Review of a nanobody design against a cytochrome c biogenesis protein

The target was a cytochrome c biogenesis protein from Pseudomonadota.

Target sequence: MVLIDFWTWDCINCQHTLPHVRDWANKYQSQGLVVIGVHTPEYPWEKPLSSVKNAVNKWQLPYRVVADNNYKIWTAFGNQYWPAHYYFDAKGQLRYTAFGEGDYEKQEQVIQQLLKEARS

Starting nanobody, numbered sequentially rather than by an antibody scheme: EVQLVESGGGLVQPGGSLRLSCAASDYTFGISAMGWYRQAPGKGREFVAAITSRGTETYADSVKGRFTISRDNSKNTVYLQMNSLRAEDTAVYYCAAYESGFPLKEYWGQGTQVTVSS

Backbone model:
Amino acid sequence: MVLIDFWTWDCINCQHTLPHVRDWANKYQSQGLVVIGVHTPEYPWEKPLSSVKNAVNKWQLPYRVVADNNYKIWTAFGNQYWPAHYYFDAKGQLRYTAFGEGDYEKQEQVIQQLLKEARS
Amino acid sequence: EVQLVESGGGLVQPGGSLRLSCAASDYTFGISAMGWYRQAPGKGREFVAAITSRGTETYADSVKGRFTISRDNSKNTVYLQMNSLRAEDTAVYYCAAYESGFPLKEYWGQGTQVTVSS
């Protein structure tokens, strides 16, 4: 199953969410959770790839992060929020979304359920 | 079209202080962020500091602890307090403003010279 995390490094709401996503990646990666961070900049100072790499290192993110400086991924998802989480099951179906910070207990329950379904 | 009016540049001794200001006008949508870039002779334009309408401040590492950005949202005016100035801070300082929208529209001032020399 896949979690897509739209974020940008200078966003305070994203910063509050990153420790939770990092902890889920560390906890569930061996069970089949794939986390992909999509760094879509809000402001120009977030665009330089070196600044994105520095933020990935600062937050110790253990998952792949792709740069979306041309907004192609953001636009393809129709996303409108930072942060935004999209939860896909093992069949590639979108099963849950979370926009903004918070609601972490529910999101972890979604991860657990979708991993259980993938084993069945 | 957004217009930017800058002031506050000049000549100062090392260790001295300057305060830059920049006001935005003629915007159709709100100004979501304002900031400062600088360009030294023979170098590219580099980020200095920015502040959002929500008050989030971002600084380049080279100026942290010495420069302070602030904003008066009622006037859409940004200020850069530059303390403990060094020779390497010598540059043309450009105000930038970011009008709300997707993508953000970026506007630039004409630049103001800051020279730090003994």

All structures and binding effects described here were computed, and none was measured.

1. Swapping the binder's tyrosine 98 to glutamate, in CDR3, gave a mutant that came out behind the starting design in the prediction. Tyr98 had rested against the target's helical Pro44 and Trp45, and with glutamate no reliable complex emerged. A charged carboxylate was probably a poor substitute for a ring on that nonpolar surface. The starting design remained the incumbent.

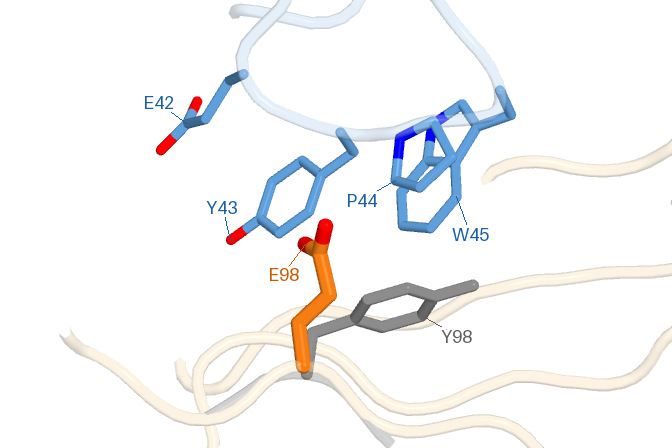
Tyrosine 98 to glutamate near target Pro44 and Trp45, with the old side chain gray, the new one orange and target residues blue. In every panel, a dashed line is a polar contact in that particular model; the text follows the consensus of the predictions, so the two can differ.

2. Alanine 50 to proline in CDR2, together with tyrosine 98 to glycine, was inferior by the score. Both original residues had touched the target's Trp45, and the mutant could not be placed with confidence. Glycine removed the ring and proline may have strained the backbone, but their effects could not be separated.

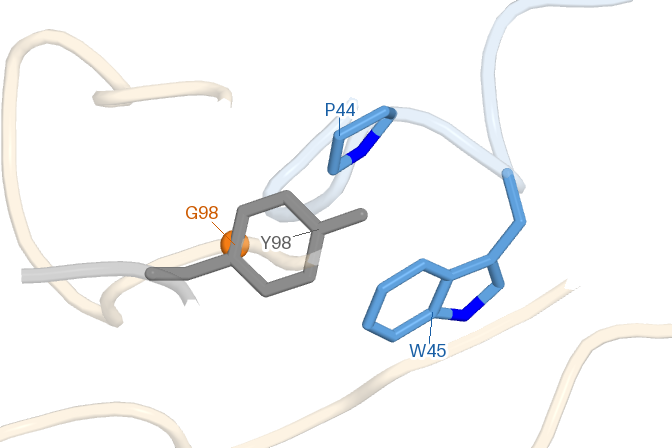
Tyrosine 98 to glycine, beside target Pro44 and Trp45.

3. With serine 32 to valine in CDR1, the mutant came out about level with the incumbent. Either side chain only grazed the target's Tyr43, so the added hydrophobic surface apparently had little to cover. The binder's Ala33 picked up a contact with target Trp45, to no evident benefit, and the swap was not kept.

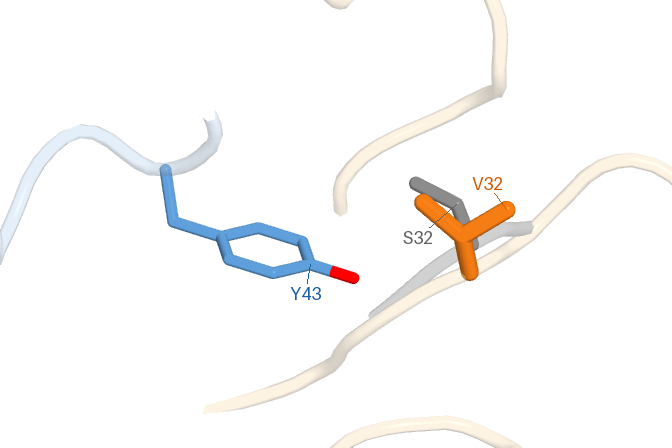
Serine 32 to valine, next to target Tyr43.

4. Changing phenylalanine 102 to glycine in CDR3 put the design behind in the prediction. The phenyl ring had lain against the target's Tyr71 and Trp74, and without it the binding mode became uncertain. This aromatic patch seemed to need a substantial side chain to cover it.

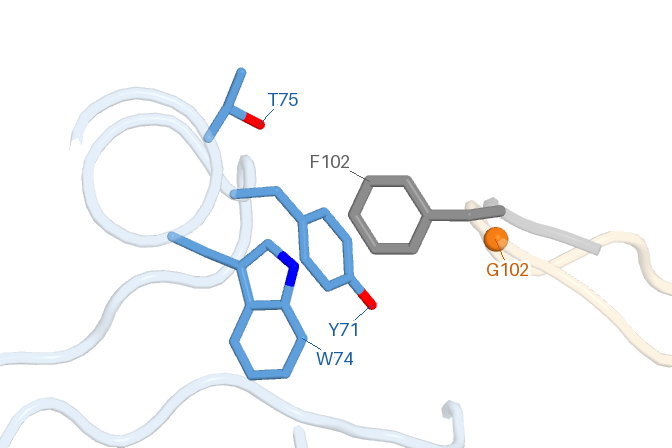
Phenylalanine 102 to glycine, with target Tyr71, Trp74 and Thr75.

5. Two CDR3 swaps, glutamate 99 to lysine and phenylalanine 102 to tyrosine, came out ahead in the prediction, and both passed into the new incumbent. Tyr102 retained the contacts with target Tyr71 and Trp74 and also reached Trp82. The binder's Ser100 and the backbone of Gly101 formed hydrogen bonds to target Glu42, and Ala33 met target Trp45, while Thr58 lost its contact with target Trp9 and its hydrogen bond to Asp10. Position 99 made no consistent contact before or after, although reversing its charge might have eased the approach to Glu42. Neither swap could be credited alone.

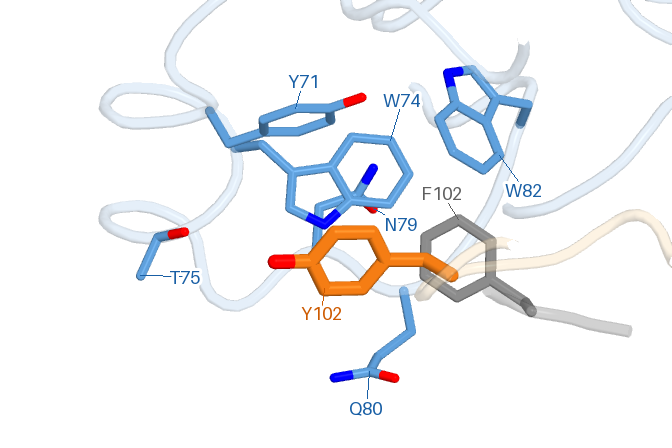
Phenylalanine 102 to tyrosine, among target Tyr71, Trp74 and Trp82.

6. Arginine 54 to tyrosine, in CDR2, was superior by the score and was carried forward. Both residues lay against the target's helical Ile12, but a flat ring plausibly suited that hydrocarbon side chain better than flexible, charged arginine did. The binder's Thr56 also came into contact with target Asp10.

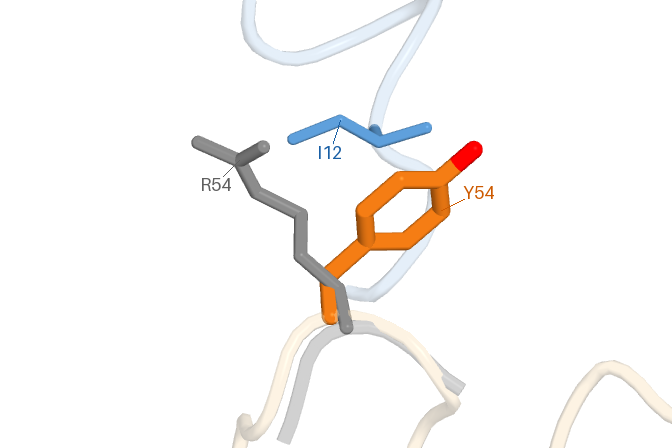
Arginine 54 to tyrosine, beside target Ile12.

7. The mutant combining tyrosine 54 to leucine with tyrosine 102 to histidine fell far behind in the prediction. Leu54 only brushed target Ile12, and His102 held target Tyr71 and Trp74 but not Trp82. The binder also lost Gly101's backbone hydrogen bond to Glu42, Ala33's contact with Trp45 and Thr56's with Asp10. Renewed contacts from Thr58 to target Trp9 and Asp10 did not compensate. Both smaller side chains may have covered their patches less fully.

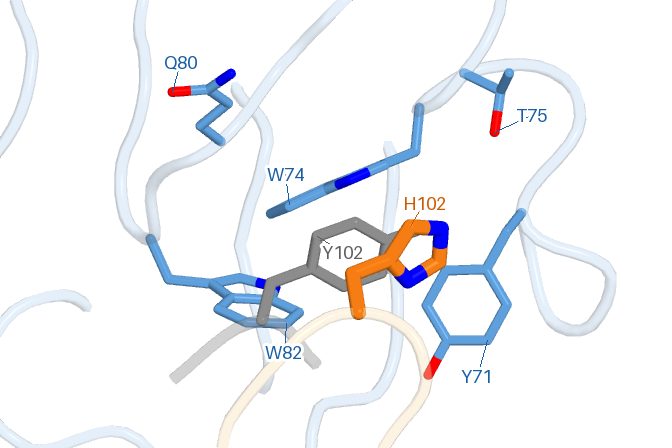
Tyrosine 102 to histidine, with target Tyr71, Trp74 and Trp82.

8. Leucine 104 to proline, in CDR3, proved far inferior by the score. Leu104 had sat against the target's loop residues Glu42 and Tyr43, and the mutant yielded no dependable docked structure. Proline's shorter reach, restricted backbone and missing amide hydrogen could each have disturbed the fit of CDR3.

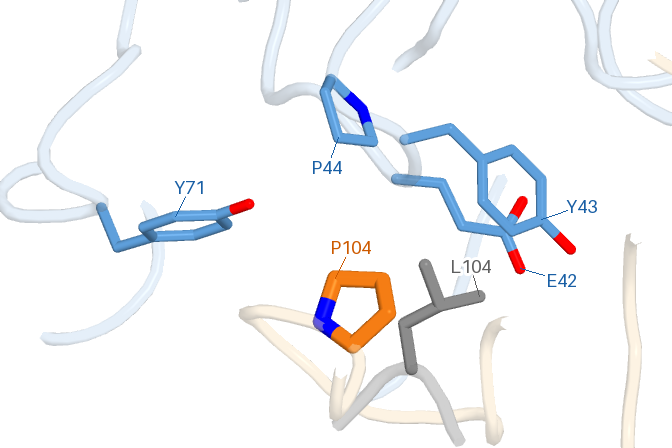
Leucine 104 to proline, near target Glu42 and Tyr43.

9. Trimming alanine 50 to glycine left the mutant behind the incumbent in the prediction. Packing against the target's Trp45 dwindled to a marginal touch, and the binder's Tyr102 lost target Trp82. The alanine methyl group probably filled a small space beside the indole ring, and glycine may also have loosened the backbone.

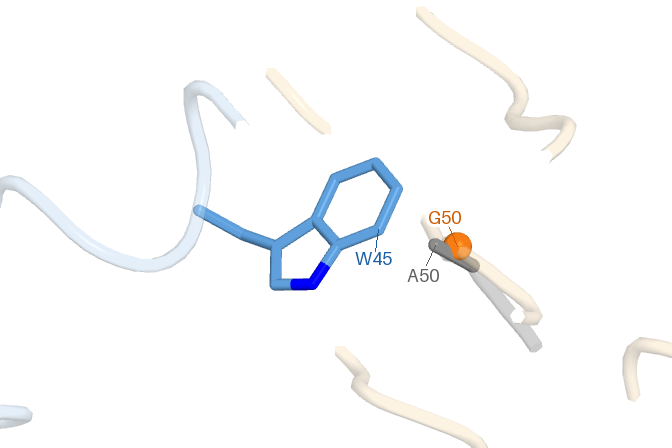
Alanine 50 to glycine, beside target Trp45.

10. The CDR2 swap of threonine 56 to serine came out ahead in the prediction and became part of the incumbent. Threonine had simply leaned on the target's Asp10, whereas serine formed a hydrogen bond with it. Removing the methyl group likely let the hydroxyl turn toward the carboxylate, a better match for an acidic loop residue.

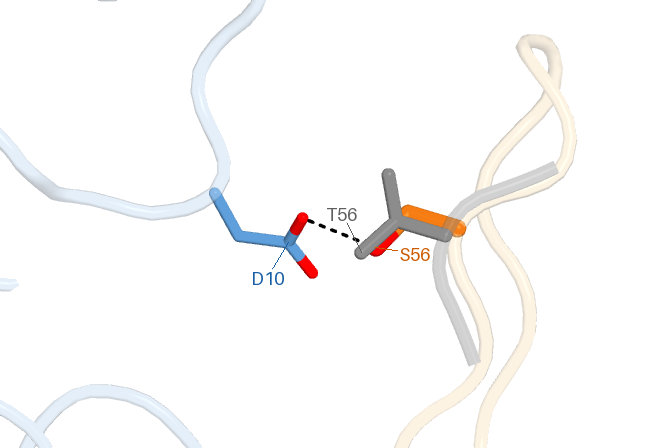
Threonine 56 to serine, next to target Asp10.

11. Pairing tyrosine 54 to isoleucine with serine 100 to aspartate made the design far inferior by the score. Tyr54 had covered target Ile12 and Ser100 had hydrogen-bonded to target Glu42, but the mutant had no trustworthy placement. Repulsion between the new aspartate and Glu42 was a plausible cause, though the loss of the ring at position 54 could also have contributed.

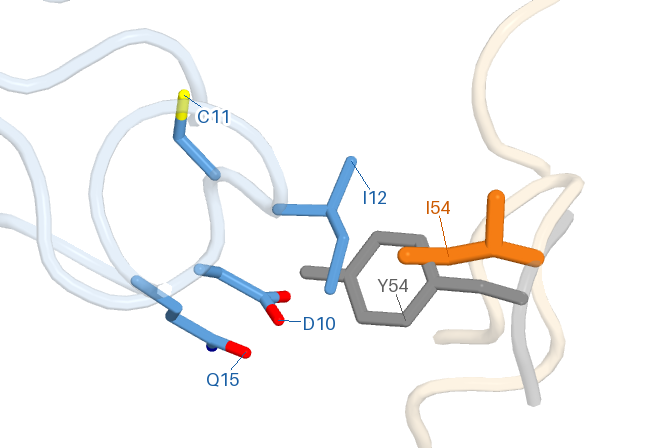
Tyrosine 54 to isoleucine, with target Asp10, Cys11, Ile12 and Gln15.

12. After the swap of tyrosine 102 to proline, the design came out behind in the prediction. Where tyrosine had spanned the target's Tyr71, Trp74 and Trp82, proline only skimmed Trp74. The neighboring Gly101 also lost its backbone hydrogen bond to target Glu42, suggesting that the change affected the loop's position as well as its packing.

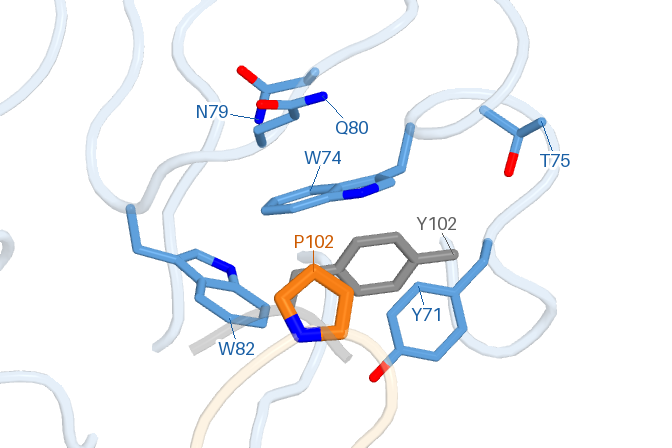
Tyrosine 102 to proline, among target Tyr71, Trp74 and Trp82.

13. Tyrosine 98 to leucine was far inferior to the incumbent by the score. Tyr98 had by then been in contact with the target's Tyr43 as well as Pro44 and Trp45, and leucine left the complex poorly defined. Hydrophobic character alone was evidently insufficient, and the site seemed to need the length and flat face of the aromatic side chain.

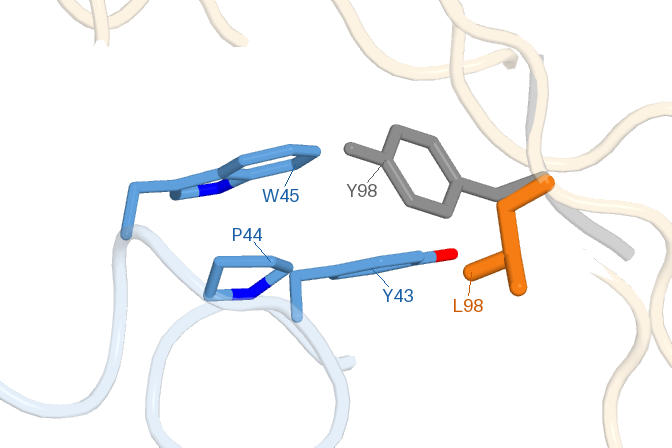
Tyrosine 98 to leucine, beside target Tyr43, Pro44 and Trp45.

14. A mutant carrying alanine 33 to methionine in CDR1 and alanine 50 to tyrosine in CDR2 came out far behind in the prediction. Both alanines had sat against the target's Trp45, with Ala33 also meeting Tyr43, and no convincing complex was found after the swaps. One or both larger side chains probably took up room that the target's rings needed.

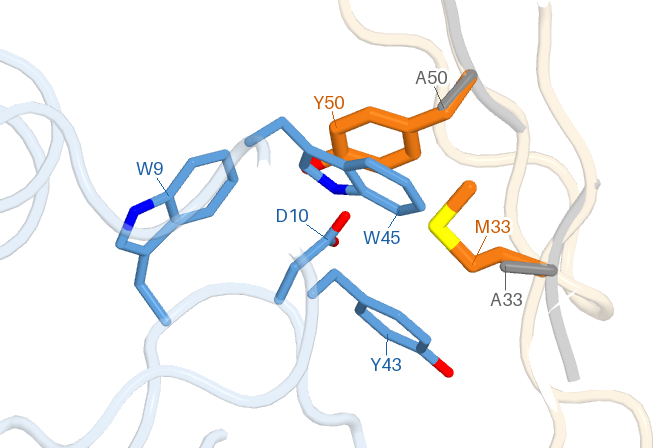
Alanine 33 to methionine and alanine 50 to tyrosine, near target Tyr43 and Trp45.

15. Threonine 58 to asparagine in CDR2, made along with leucine 104 to valine, was inferior by the score. Asn58 kept the contact with target Trp45, added Trp9 and hydrogen-bonded to Asp10, while Val104 still met target Glu42 and Tyr43. The contacts did not explain the setback, and neither swap was tested separately.

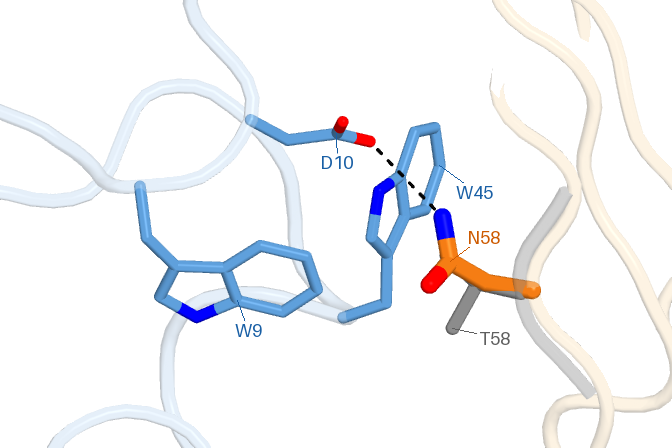
Threonine 58 to asparagine, with target Trp9, Asp10 and Trp45.

16. Changing threonine 52 to alanine, in CDR2, set the mutant behind in the prediction. Thr52 had made only glancing contact with the target's Asp10, and alanine had no lasting contact at all. So small a loss hardly accounted for the result, although threonine may have helped to maintain the shape of CDR2.

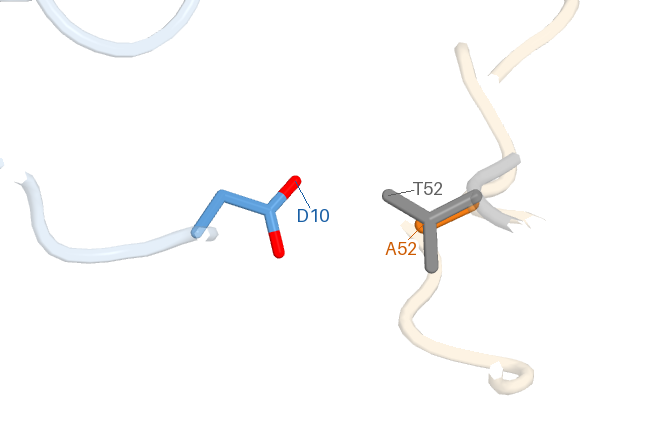
Threonine 52 to alanine, near target Asp10.

17. Together, tyrosine 54 to glutamate and leucine 104 to serine were far inferior by the score. Glu54 still touched target Ile12, but brought a charge to a nonpolar neighbor. Ser104 stayed against target Tyr43 and hydrogen-bonded to the backbone of Glu42 through both its side chain and its own backbone, while the binder's Gly101 lost its bond to Glu42. The new polar contacts apparently could not repay that loss and the reduced hydrophobic surface.

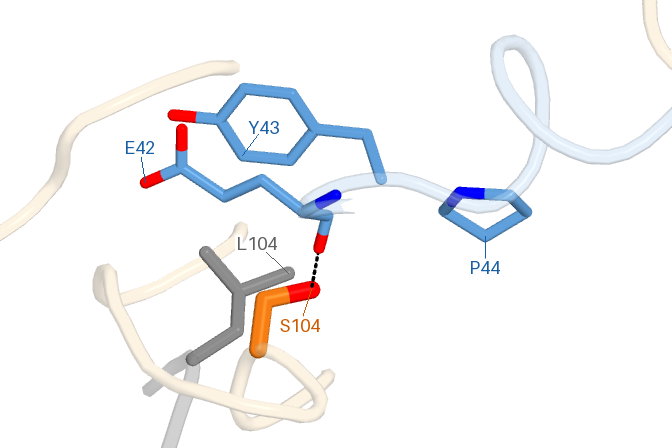
Leucine 104 to serine, beside target Glu42, Tyr43 and Pro44.

18. Glycine 101 to alanine, in CDR3, came out behind in the prediction. The backbone hydrogen bond to the target's Glu42 disappeared, leaving only a faint contact with target Trp82. Glycine probably allowed a loop conformation or a close approach that even a methyl group hindered.

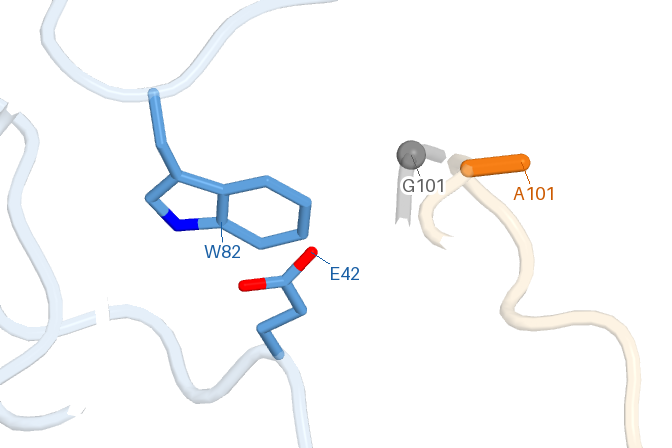
Glycine 101 to alanine, with target Glu42 and Trp82.

19. Combining threonine 52 to isoleucine with tyrosine 54 to glutamate left the design far behind in the prediction. Ile52 pressed against the target's Asp10, Tyr43 and Trp45, and Glu54 remained on target Ile12, but the binder's Tyr102 lost target Trp82. Glutamate at position 54 was a reasonable suspect, since mutant 17 shared it, yet crowding by isoleucine could not be excluded.

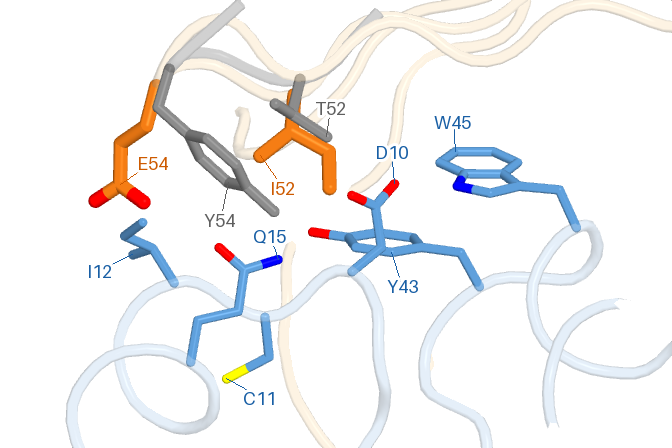
Threonine 52 to isoleucine and tyrosine 54 to glutamate, near target Asp10, Ile12, Tyr43 and Trp45.

The best design overall was mutant 10, which came out far ahead of the starting nanobody in the prediction and had a confidently modelled interface. It carried arginine 54 to tyrosine, threonine 56 to serine, glutamate 99 to lysine and phenylalanine 102 to tyrosine.

Final sequence: EVQLVESGGGLVQPGGSLRLSCAASDYTFGISAMGWYRQAPGKGREFVAAITSYGSETYADSVKGRFTISRDNSKNTVYLQMNSLRAEDTAVYYCAAYKSGYPLKEYWGQGTQVTVSS

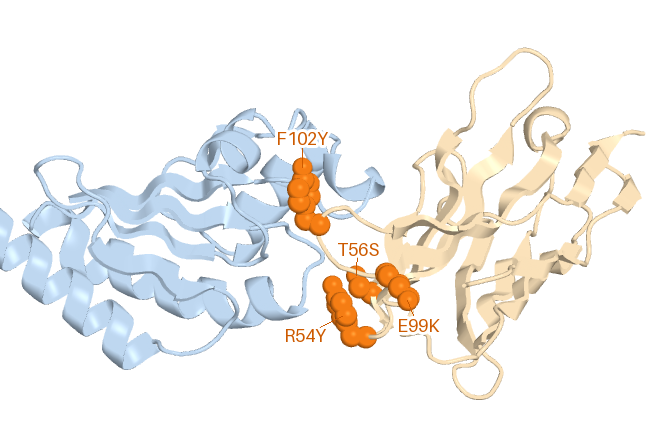
The whole final complex, with the target pale blue, the binder pale orange and the side chains that differ from the start as orange spheres.

The predictions favored a binder with aromatic side chains on three nonpolar patches of the target: Tyr98 on Tyr43, Pro44 and Trp45; Tyr102 on Tyr71, Trp74 and Trp82; and Tyr54 on Ile12. Single swaps supported a ring at each position, although tyrosine's advantage over phenylalanine at 102 was never separated from the arrival of Lys99. Around the target's Trp45, they favored small nonpolar residues at binder positions 33 and 50, accompanied by Thr58 and the framework residue Phe47, which was never varied. Leucine fared best among the residues tried at 104, against target Glu42 and Tyr43.

For the target's acidic loop residues, the predictions favored small, neutral hydrogen-bond donors: Ser56 for Asp10, and Ser100 with the Gly101 backbone for Glu42. The binder's Thr52 was worth retaining despite its scant contact. Its Ser32 hydrogen-bonded to target Tyr43 in the final model, though valine had been tolerated there in the starting design.

The swaps to avoid, on direct computed evidence, were those that removed the ring at 98 or 102, put proline at 104, or introduced glycine at 50 or alanine at 52 or 101. Acidic residues at 54 or 100 and bulky ones at 33 or 50 also looked unfavorable, but appeared only in paired swaps. Extra contacts did not by themselves improve predicted binding, which was best when the aromatic packing and the hydrogen bonds to target Asp10 and Glu42 were present together.